Student: The target is the DUF982 domain-containing protein from Mesorhizobium liriopis: MEHLSFHTPLVIFARDPSEVVLISTVAEALAFLFVRAQREDNRHWKAALESCRIAELGRGTTTAARSTFVAAIRQAGMLVDVNLAAI

The starting nanobody, numbered sequentially along its chain, is: QVQLQESGGGLVQAGSSLRLACAATGSKFIFNLMGWYRQAPGKQRGMVAIIDTETMIKYADSVKGRFTISRDNAKNTVYLQMNSLKPEDTATYYCHAKKVRIPDRRLDPEDYWGQGTQVTVSS

The two are predicted to dock like this:
């Protein structure tokens, strides 16, 4: 059974660089997107929500969900490290 | 032991340029973030510029278009080019570096700070 983990987790340096968030799964990415949805009403944020939701429904891939999520985070002005080694 | 050493501070006239450098010693790794913070007397320390290992850079609004951050991963060094300096840029400038590890998928961040270098801009 396929696991909805990202092959390489993401580390987000959110609003303040002292705030660091680890995102390892589609569910964690969705939670992050929902918590901040009121401040990020733009098409990148909406695309990330949709791509993550589609992946959870088994119609998309975790790779696509990860890529759209990273794009949304960067568009929102947050830094994200995409190259951390898998655990 | 990781240590950050700032250099390049000083006293300059308004409109001048300075270049700060911060070299990290005692590490065998590249930091996830490096950056510059500043603190003027009576104010809280604030972000000036930060850069990740790739191409992502963030500036404080007050320095955009005047300051440029860059890093040299081979030398484990971050730079801040400060152009068109104003008296309001007067502060102690601190180098910052952050290493993030995720042992067993647990977030384990570590922060390193330099001792600061004084930048004073006179009118």

Tutor: Every structure and effect described here comes from computational prediction rather than measurement.

Student: Does Ile57→Pro/Ile102→Met/Pro103→Lys make the nanobody a better predicted binder?

Tutor: No, it is about the same, so the starting design remains the parent. Met102 rests against target Leu22 and Leu84 as isoleucine does, suggesting that either hydrophobic side chain fits. Position 57 still only grazes target Leu79, and 103 makes no lasting contact.

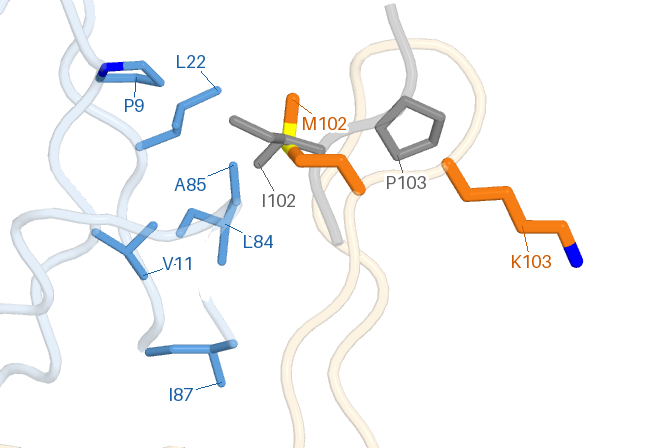
Ile102→Met/Pro103→Lys near target Leu22 and Leu84, with old side chains gray, new ones orange and target residues blue. Only one of the repeated predictions is pictured each time, with dashes for its possible hydrogen bonds; the discussion ignores those that don't recur across predictions.

Student: Rate Asn32→Tyr/Arg105→Leu as positive, negative or null for predicted affinity.

Tutor: Strongly negative, most likely. The parent's Asn32 hydrogen-bonds to target Asp81, while Arg105 is peripheral. The variant cannot be placed reliably, so blaming the replacement of that small polar partner with a bulky ring is an inference.

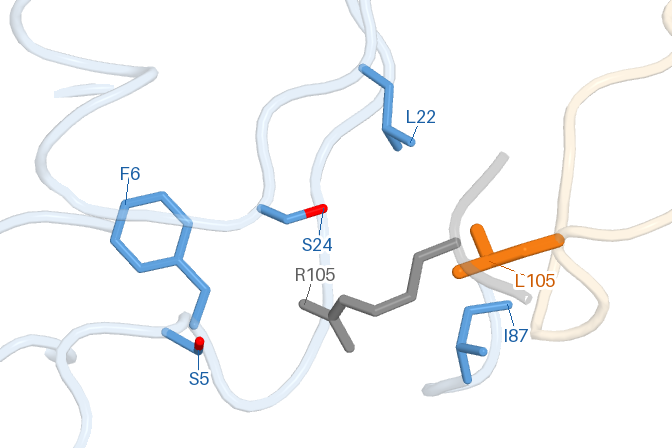
Arg105→Leu overlaid on the parent's pose, near target Leu22 and Ser24.

Student: Could you say whether Glu54→Asp/Ile57→Thr is expected to favour binding?

Tutor: Yes, it is predicted to be favourable, and becomes the parent. Position 54 trades a hydrogen bond to target Asn83 for a salt bridge with target Arg74, while 57 still skims target Leu79. The charge pairing may help, though neither mutation is tested alone.

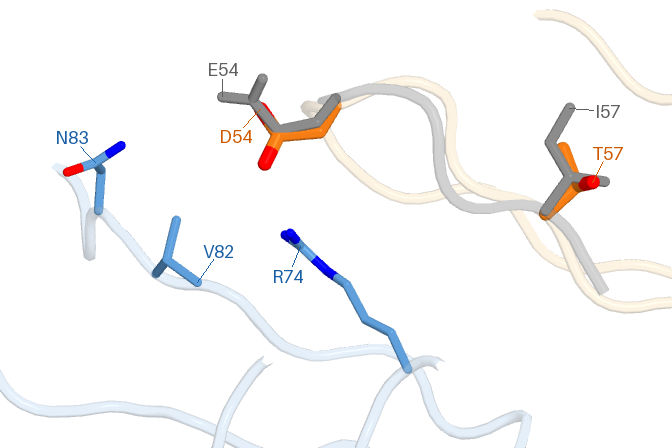
Glu54→Asp/Ile57→Thr, with target Arg74 and Asn83.

Student: Does Leu33→Tyr/Thr53→Ile improve predicted binding over this new parent?

Tutor: No, it worsens it. The parent's Leu33 lies against target Phe13, and Thr53 brushes target Asp81. Tyrosine may be too large there, but the variant has no dependable pose to show it.

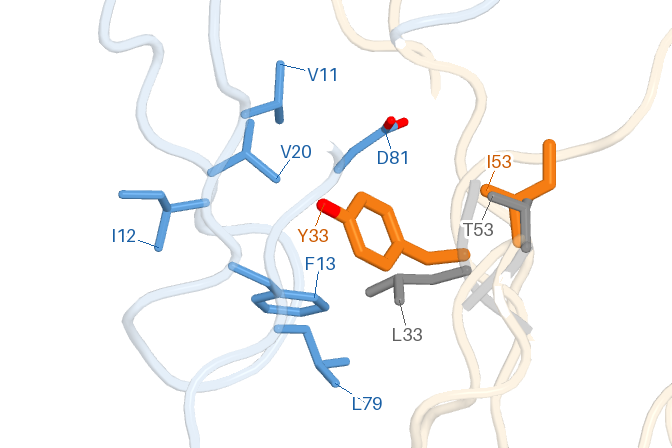
Leu33→Tyr/Thr53→Ile, with target Phe13 and Asp81.

Student: How does Leu33→Asn/Asp52→Glu rate for computed affinity?

Tutor: Very negative, most likely. Its placement is uncertain, but polar asparagine plausibly suits target Phe13 less well than leucine. Lengthening Asp52, which lightly touches target Leu79 and Val80, could also contribute.

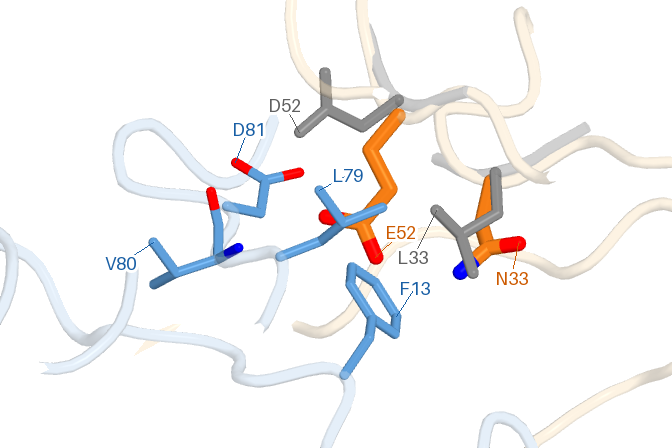
Leu33→Asn/Asp52→Glu overlaid on the parent's pose, near target Phe13, Leu79 and Val80.

Student: Is Met56→Tyr/Lys58→Arg a favourable change?

Tutor: Yes, predicted binding improves, and both mutations carry forward. Met56 only grazes target Leu79, whereas Tyr56 lies against target Arg74. Lys58 hydrogen-bonds to the backbone of target Arg15; Arg58 bonds to the backbone of both Ala14 and Arg15, and also packs against the latter. An aromatic ring offers arginine a broad surface, and Arg58 has more donor groups than lysine, so either could help.

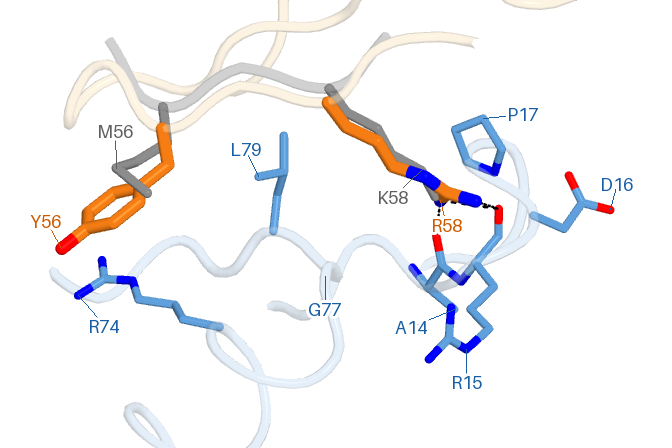
Met56→Tyr/Lys58→Arg, with target Ala14, Arg15 and Arg74.

Student: Does Asp54→Glu/Thr55→Gly/Arg105→Gly make a better predicted binder?

Tutor: Yes, it does, and this becomes the parent. The contacts do not explain why: 54 keeps its salt bridge with target Arg74, 55 has no stable partner, and 105 still skims target Leu22.

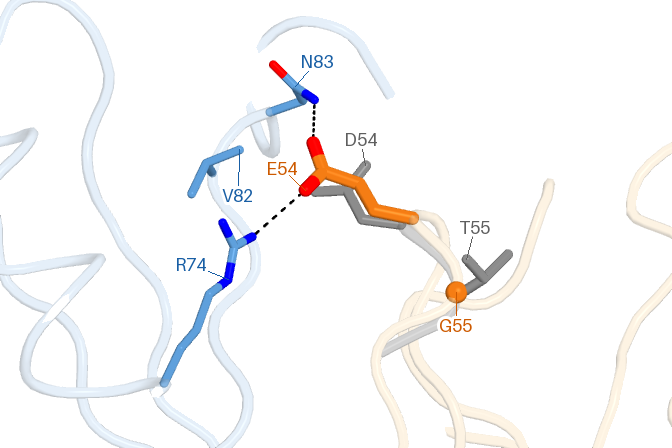
Asp54→Glu/Thr55→Gly, with target Arg74, Val82 and Asn83.

Student: Rate Ile50→Val/Leu107→Phe for expected affinity.

Tutor: Negative, most likely. Val50 keeps the contact with target Leu79, while Phe107 retains target Val20 and Leu22 but exchanges Val21 for Val11. Both positions stay hydrophobic, so shape may matter at one or both.

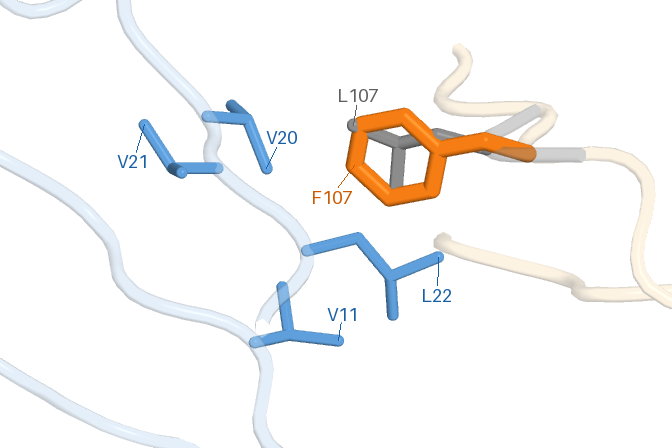
Leu107→Phe, with target Val11, Val20, Val21 and Leu22.

Student: Would Glu54→Asn/Tyr56→Glu be favourable?

Tutor: No, it is computed to be unfavourable. Neutral Asn54 loses the salt bridge to target Arg74, and Glu56 loses the ring's packing against it. Moving the negative charge to 56 apparently does not compensate.

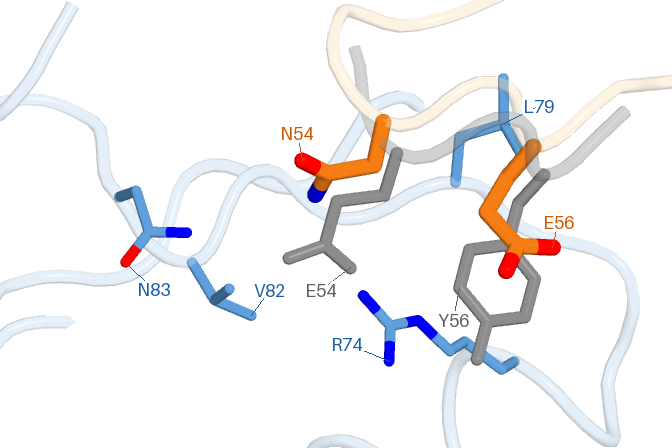
Glu54→Asn/Tyr56→Glu, with target Arg74 and Leu79.

Student: Does Thr53→Ala/Arg58→His/Leu107→Glu improve the binder?

Tutor: No, predicted binding is far worse. No trustworthy pose emerges, but histidine may fall short of the target backbone that Arg58 reaches, and Glu107 would bring charge to the target's hydrophobic Val20, Val21 and Leu22. Thr53 has little contact to lose.

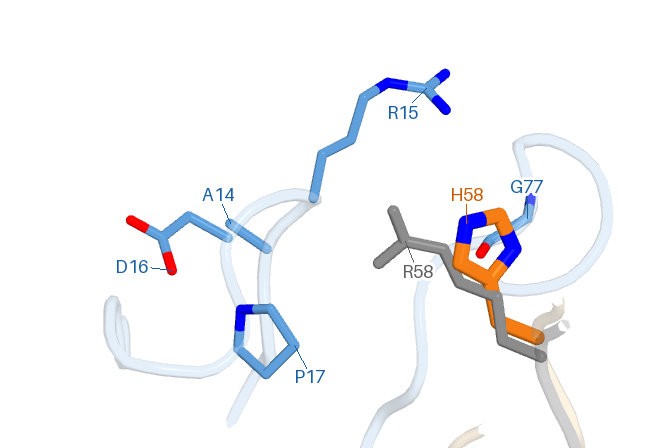
Arg58→His, with target Ala14 and Arg15.

Student: Is Glu54→Ile/Tyr56→Asp positive, negative or null for modelled affinity?

Tutor: Negative, most likely. Ile54 gives up the salt bridge with target Arg74, and Asp56 forms one in place of tyrosine's packing. A bridge alone seems inferior to a bridge plus a ring.

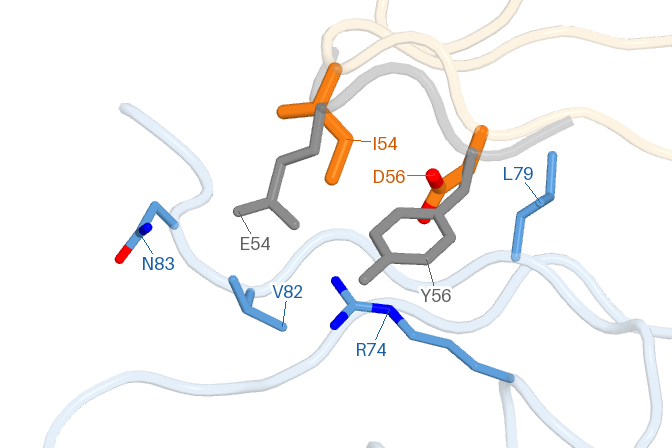
Glu54→Ile/Tyr56→Asp, with target Arg74 and Val82.

Student: Could you say whether Ile50→Lys/Glu54→Lys/Val100→Leu is favourable?

Tutor: It is predicted to be highly unfavourable. Lys50 gains a salt bridge to target Asp16, but Lys54 loses the one to target Arg74, and binder Arg58 loses its backbone hydrogen bonds. Leu100 keeps target Val11 and Phe13 while swapping Leu84 for Asp81. The losses seem to outweigh the new charge pair.

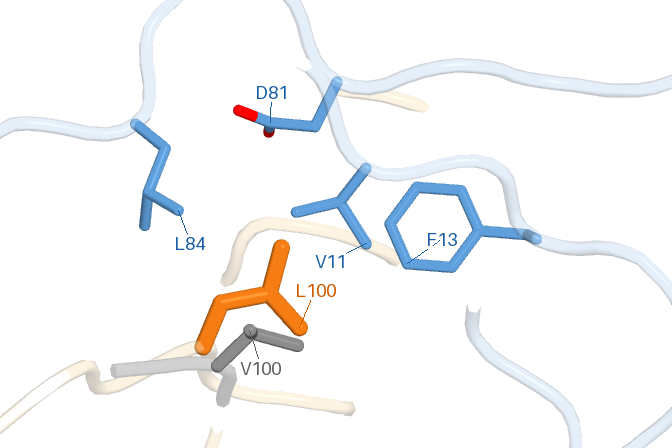
Val100→Leu, with target Val11, Phe13, Asp81 and Leu84.

Student: Does Tyr56→Glu/Arg58→Asp give a better predicted binder?

Tutor: No, a much worse one. Glu56 hardly reaches target Arg74. Asp58 forms a salt bridge with target Arg15 but gives up arginine's backbone bonds, suggesting that this loop needs hydrogen-bond donors more than an opposite charge.

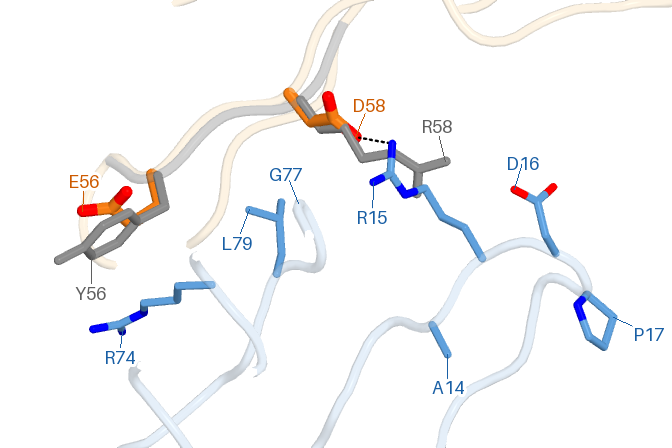
Tyr56→Glu/Arg58→Asp, with target Ala14, Arg15 and Arg74.

Student: Rate Glu54→Lys/Tyr56→Asn/Val100→Ser for predicted affinity.

Tutor: Strongly negative, most likely. This step replaces both partners of target Arg74, one with a like charge, and puts polar serine where valine meets target Val11, Phe13 and Leu84. Any of these could hurt, and there is no reliable pose to inspect.

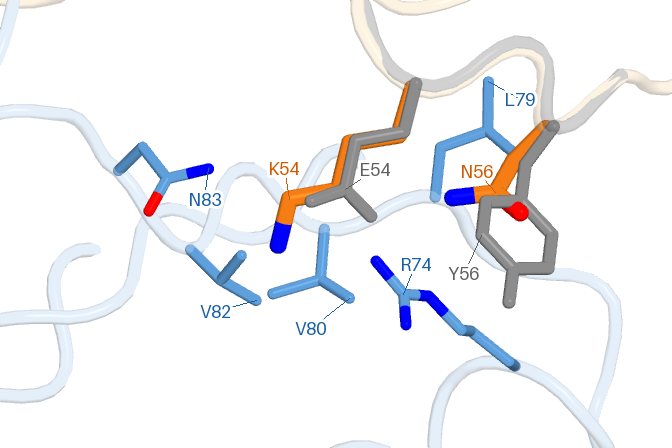
Glu54→Lys/Tyr56→Asn overlaid on the parent's pose, near target Arg74.

Student: Is Ile30→Tyr/Lys98→His favourable for modelled binding?

Tutor: No, very unfavourable. The parent's Lys98 lies against target Phe13 and Val20, probably using its long hydrocarbon stem, while Ile30 just brushes target Ile87. Histidine may not reproduce that reach, though the variant's placement is unresolved.

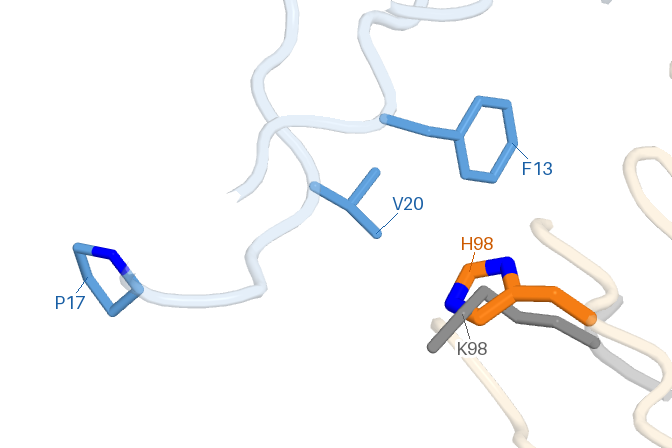
Lys98→His, with target Phe13, Pro17 and Val20.

Student: Does Ile51→Leu/Tyr56→His strengthen predicted binding?

Tutor: No, it weakens it. Position 51 still grazes target Leu79, and His56 still meets target Arg74. The smaller ring may cover less surface, but the contacts leave the cause open.

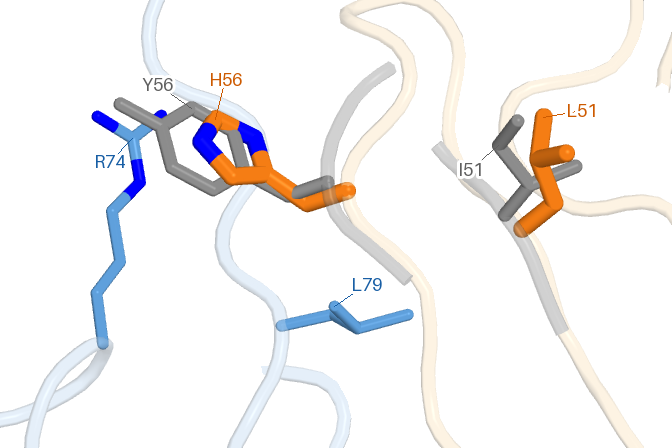
Ile51→Leu/Tyr56→His, with target Arg74 and Leu79.

Student: How does Tyr56→Arg/Arg58→Lys/Gly105→Arg rate for expected affinity?

Tutor: Negative, most likely. Arg56 keeps the packing against target Arg74 but brings like charges together, and Lys58 keeps the backbone bond to target Arg15 while losing Ala14. Both are plausible costs; Arg105 makes only glancing contacts.

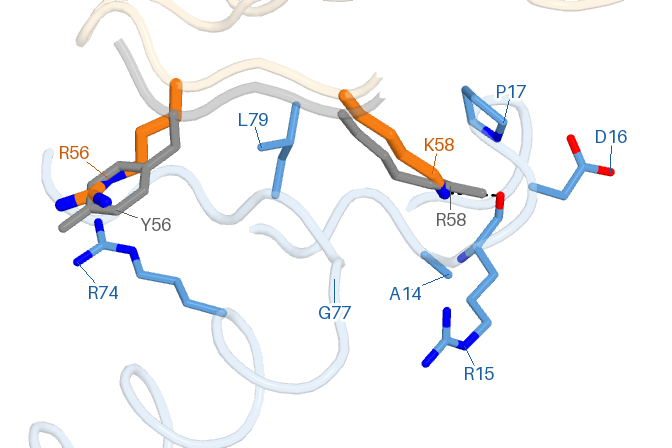
Tyr56→Arg/Arg58→Lys, with target Ala14, Arg15 and Arg74.

Student: Would Ile50→Ser/Lys99→Arg be a favourable change?

Tutor: No, it is predicted to be very unfavourable. Ser50 loses isoleucine's contact with target Leu79, while 99 stays marginal. The binder shifts, separating its Tyr56 from target Arg74 and breaking its Arg58 bond to target Ala14. Hydrophobic bulk at 50 may help hold it in position.

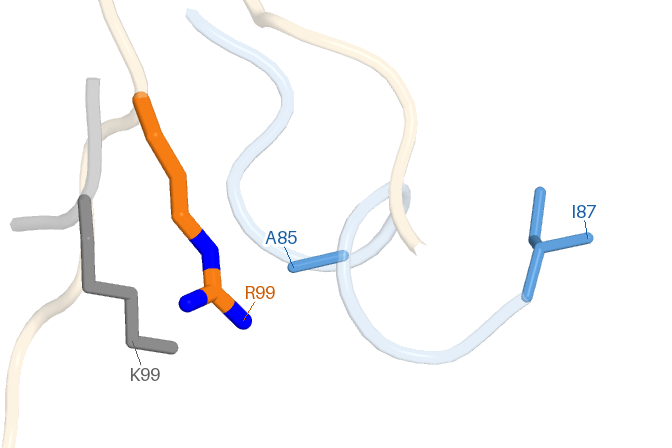
Lys99→Arg, with target Ala85 and Ile87.

Student: Which design is best overall?

Tutor: The parent from the seventh step, which has a confidently modelled interface and is predicted to bind far better than the start. It carries Thr55→Gly/Met56→Tyr/Ile57→Thr/Lys58→Arg/Arg105→Gly, with position 54 back at glutamate: QVQLQESGGGLVQAGSSLRLACAATGSKFIFNLMGWYRQAPGKQRGMVAIIDTEGYTRYADSVKGRFTISRDNAKNTVYLQMNSLKPEDTATYYCHAKKVRIPDGRLDPEDYWGQGTQVTVSS

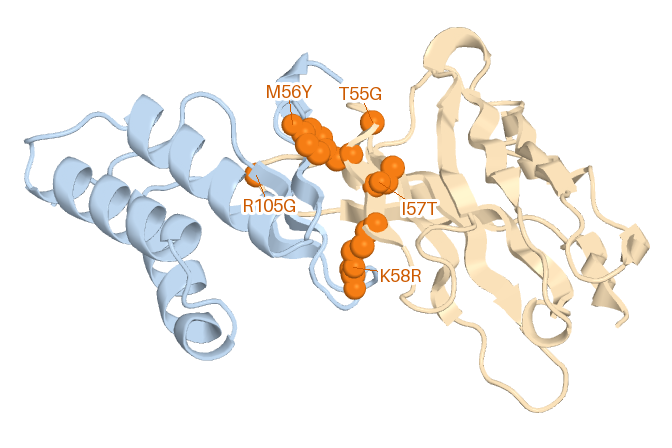
The whole final complex, with the target pale blue, the binder pale orange and side chains that differ from the start as orange spheres.

Student: What does this target want from a binder?

Tutor: The predictions favour an acid at binder position 54 and tyrosine at 56, both engaging target Arg74, with arginine at 58 donating hydrogen bonds to the target backbone at Ala14 and Arg15. They also favour keeping the binder's aliphatic side chains on the target's hydrophobic strands: Leu33 on Phe13, Ile50 on Leu79, Val100 on Val11 and Phe13, and Leu107 on Val20 through Leu22. Binder Asn32, bonded to target Asp81, and Lys98, against target Phe13 and Val20, appear worth retaining, while 102 seems to accept isoleucine or methionine.

They disfavour designs with positive charge near target Arg74, polar or larger replacements at 33, 50, 100 and 107, or new salt bridges gained at the expense of packing and backbone bonds. Because every step combines mutations, these preferences for single positions remain inferences.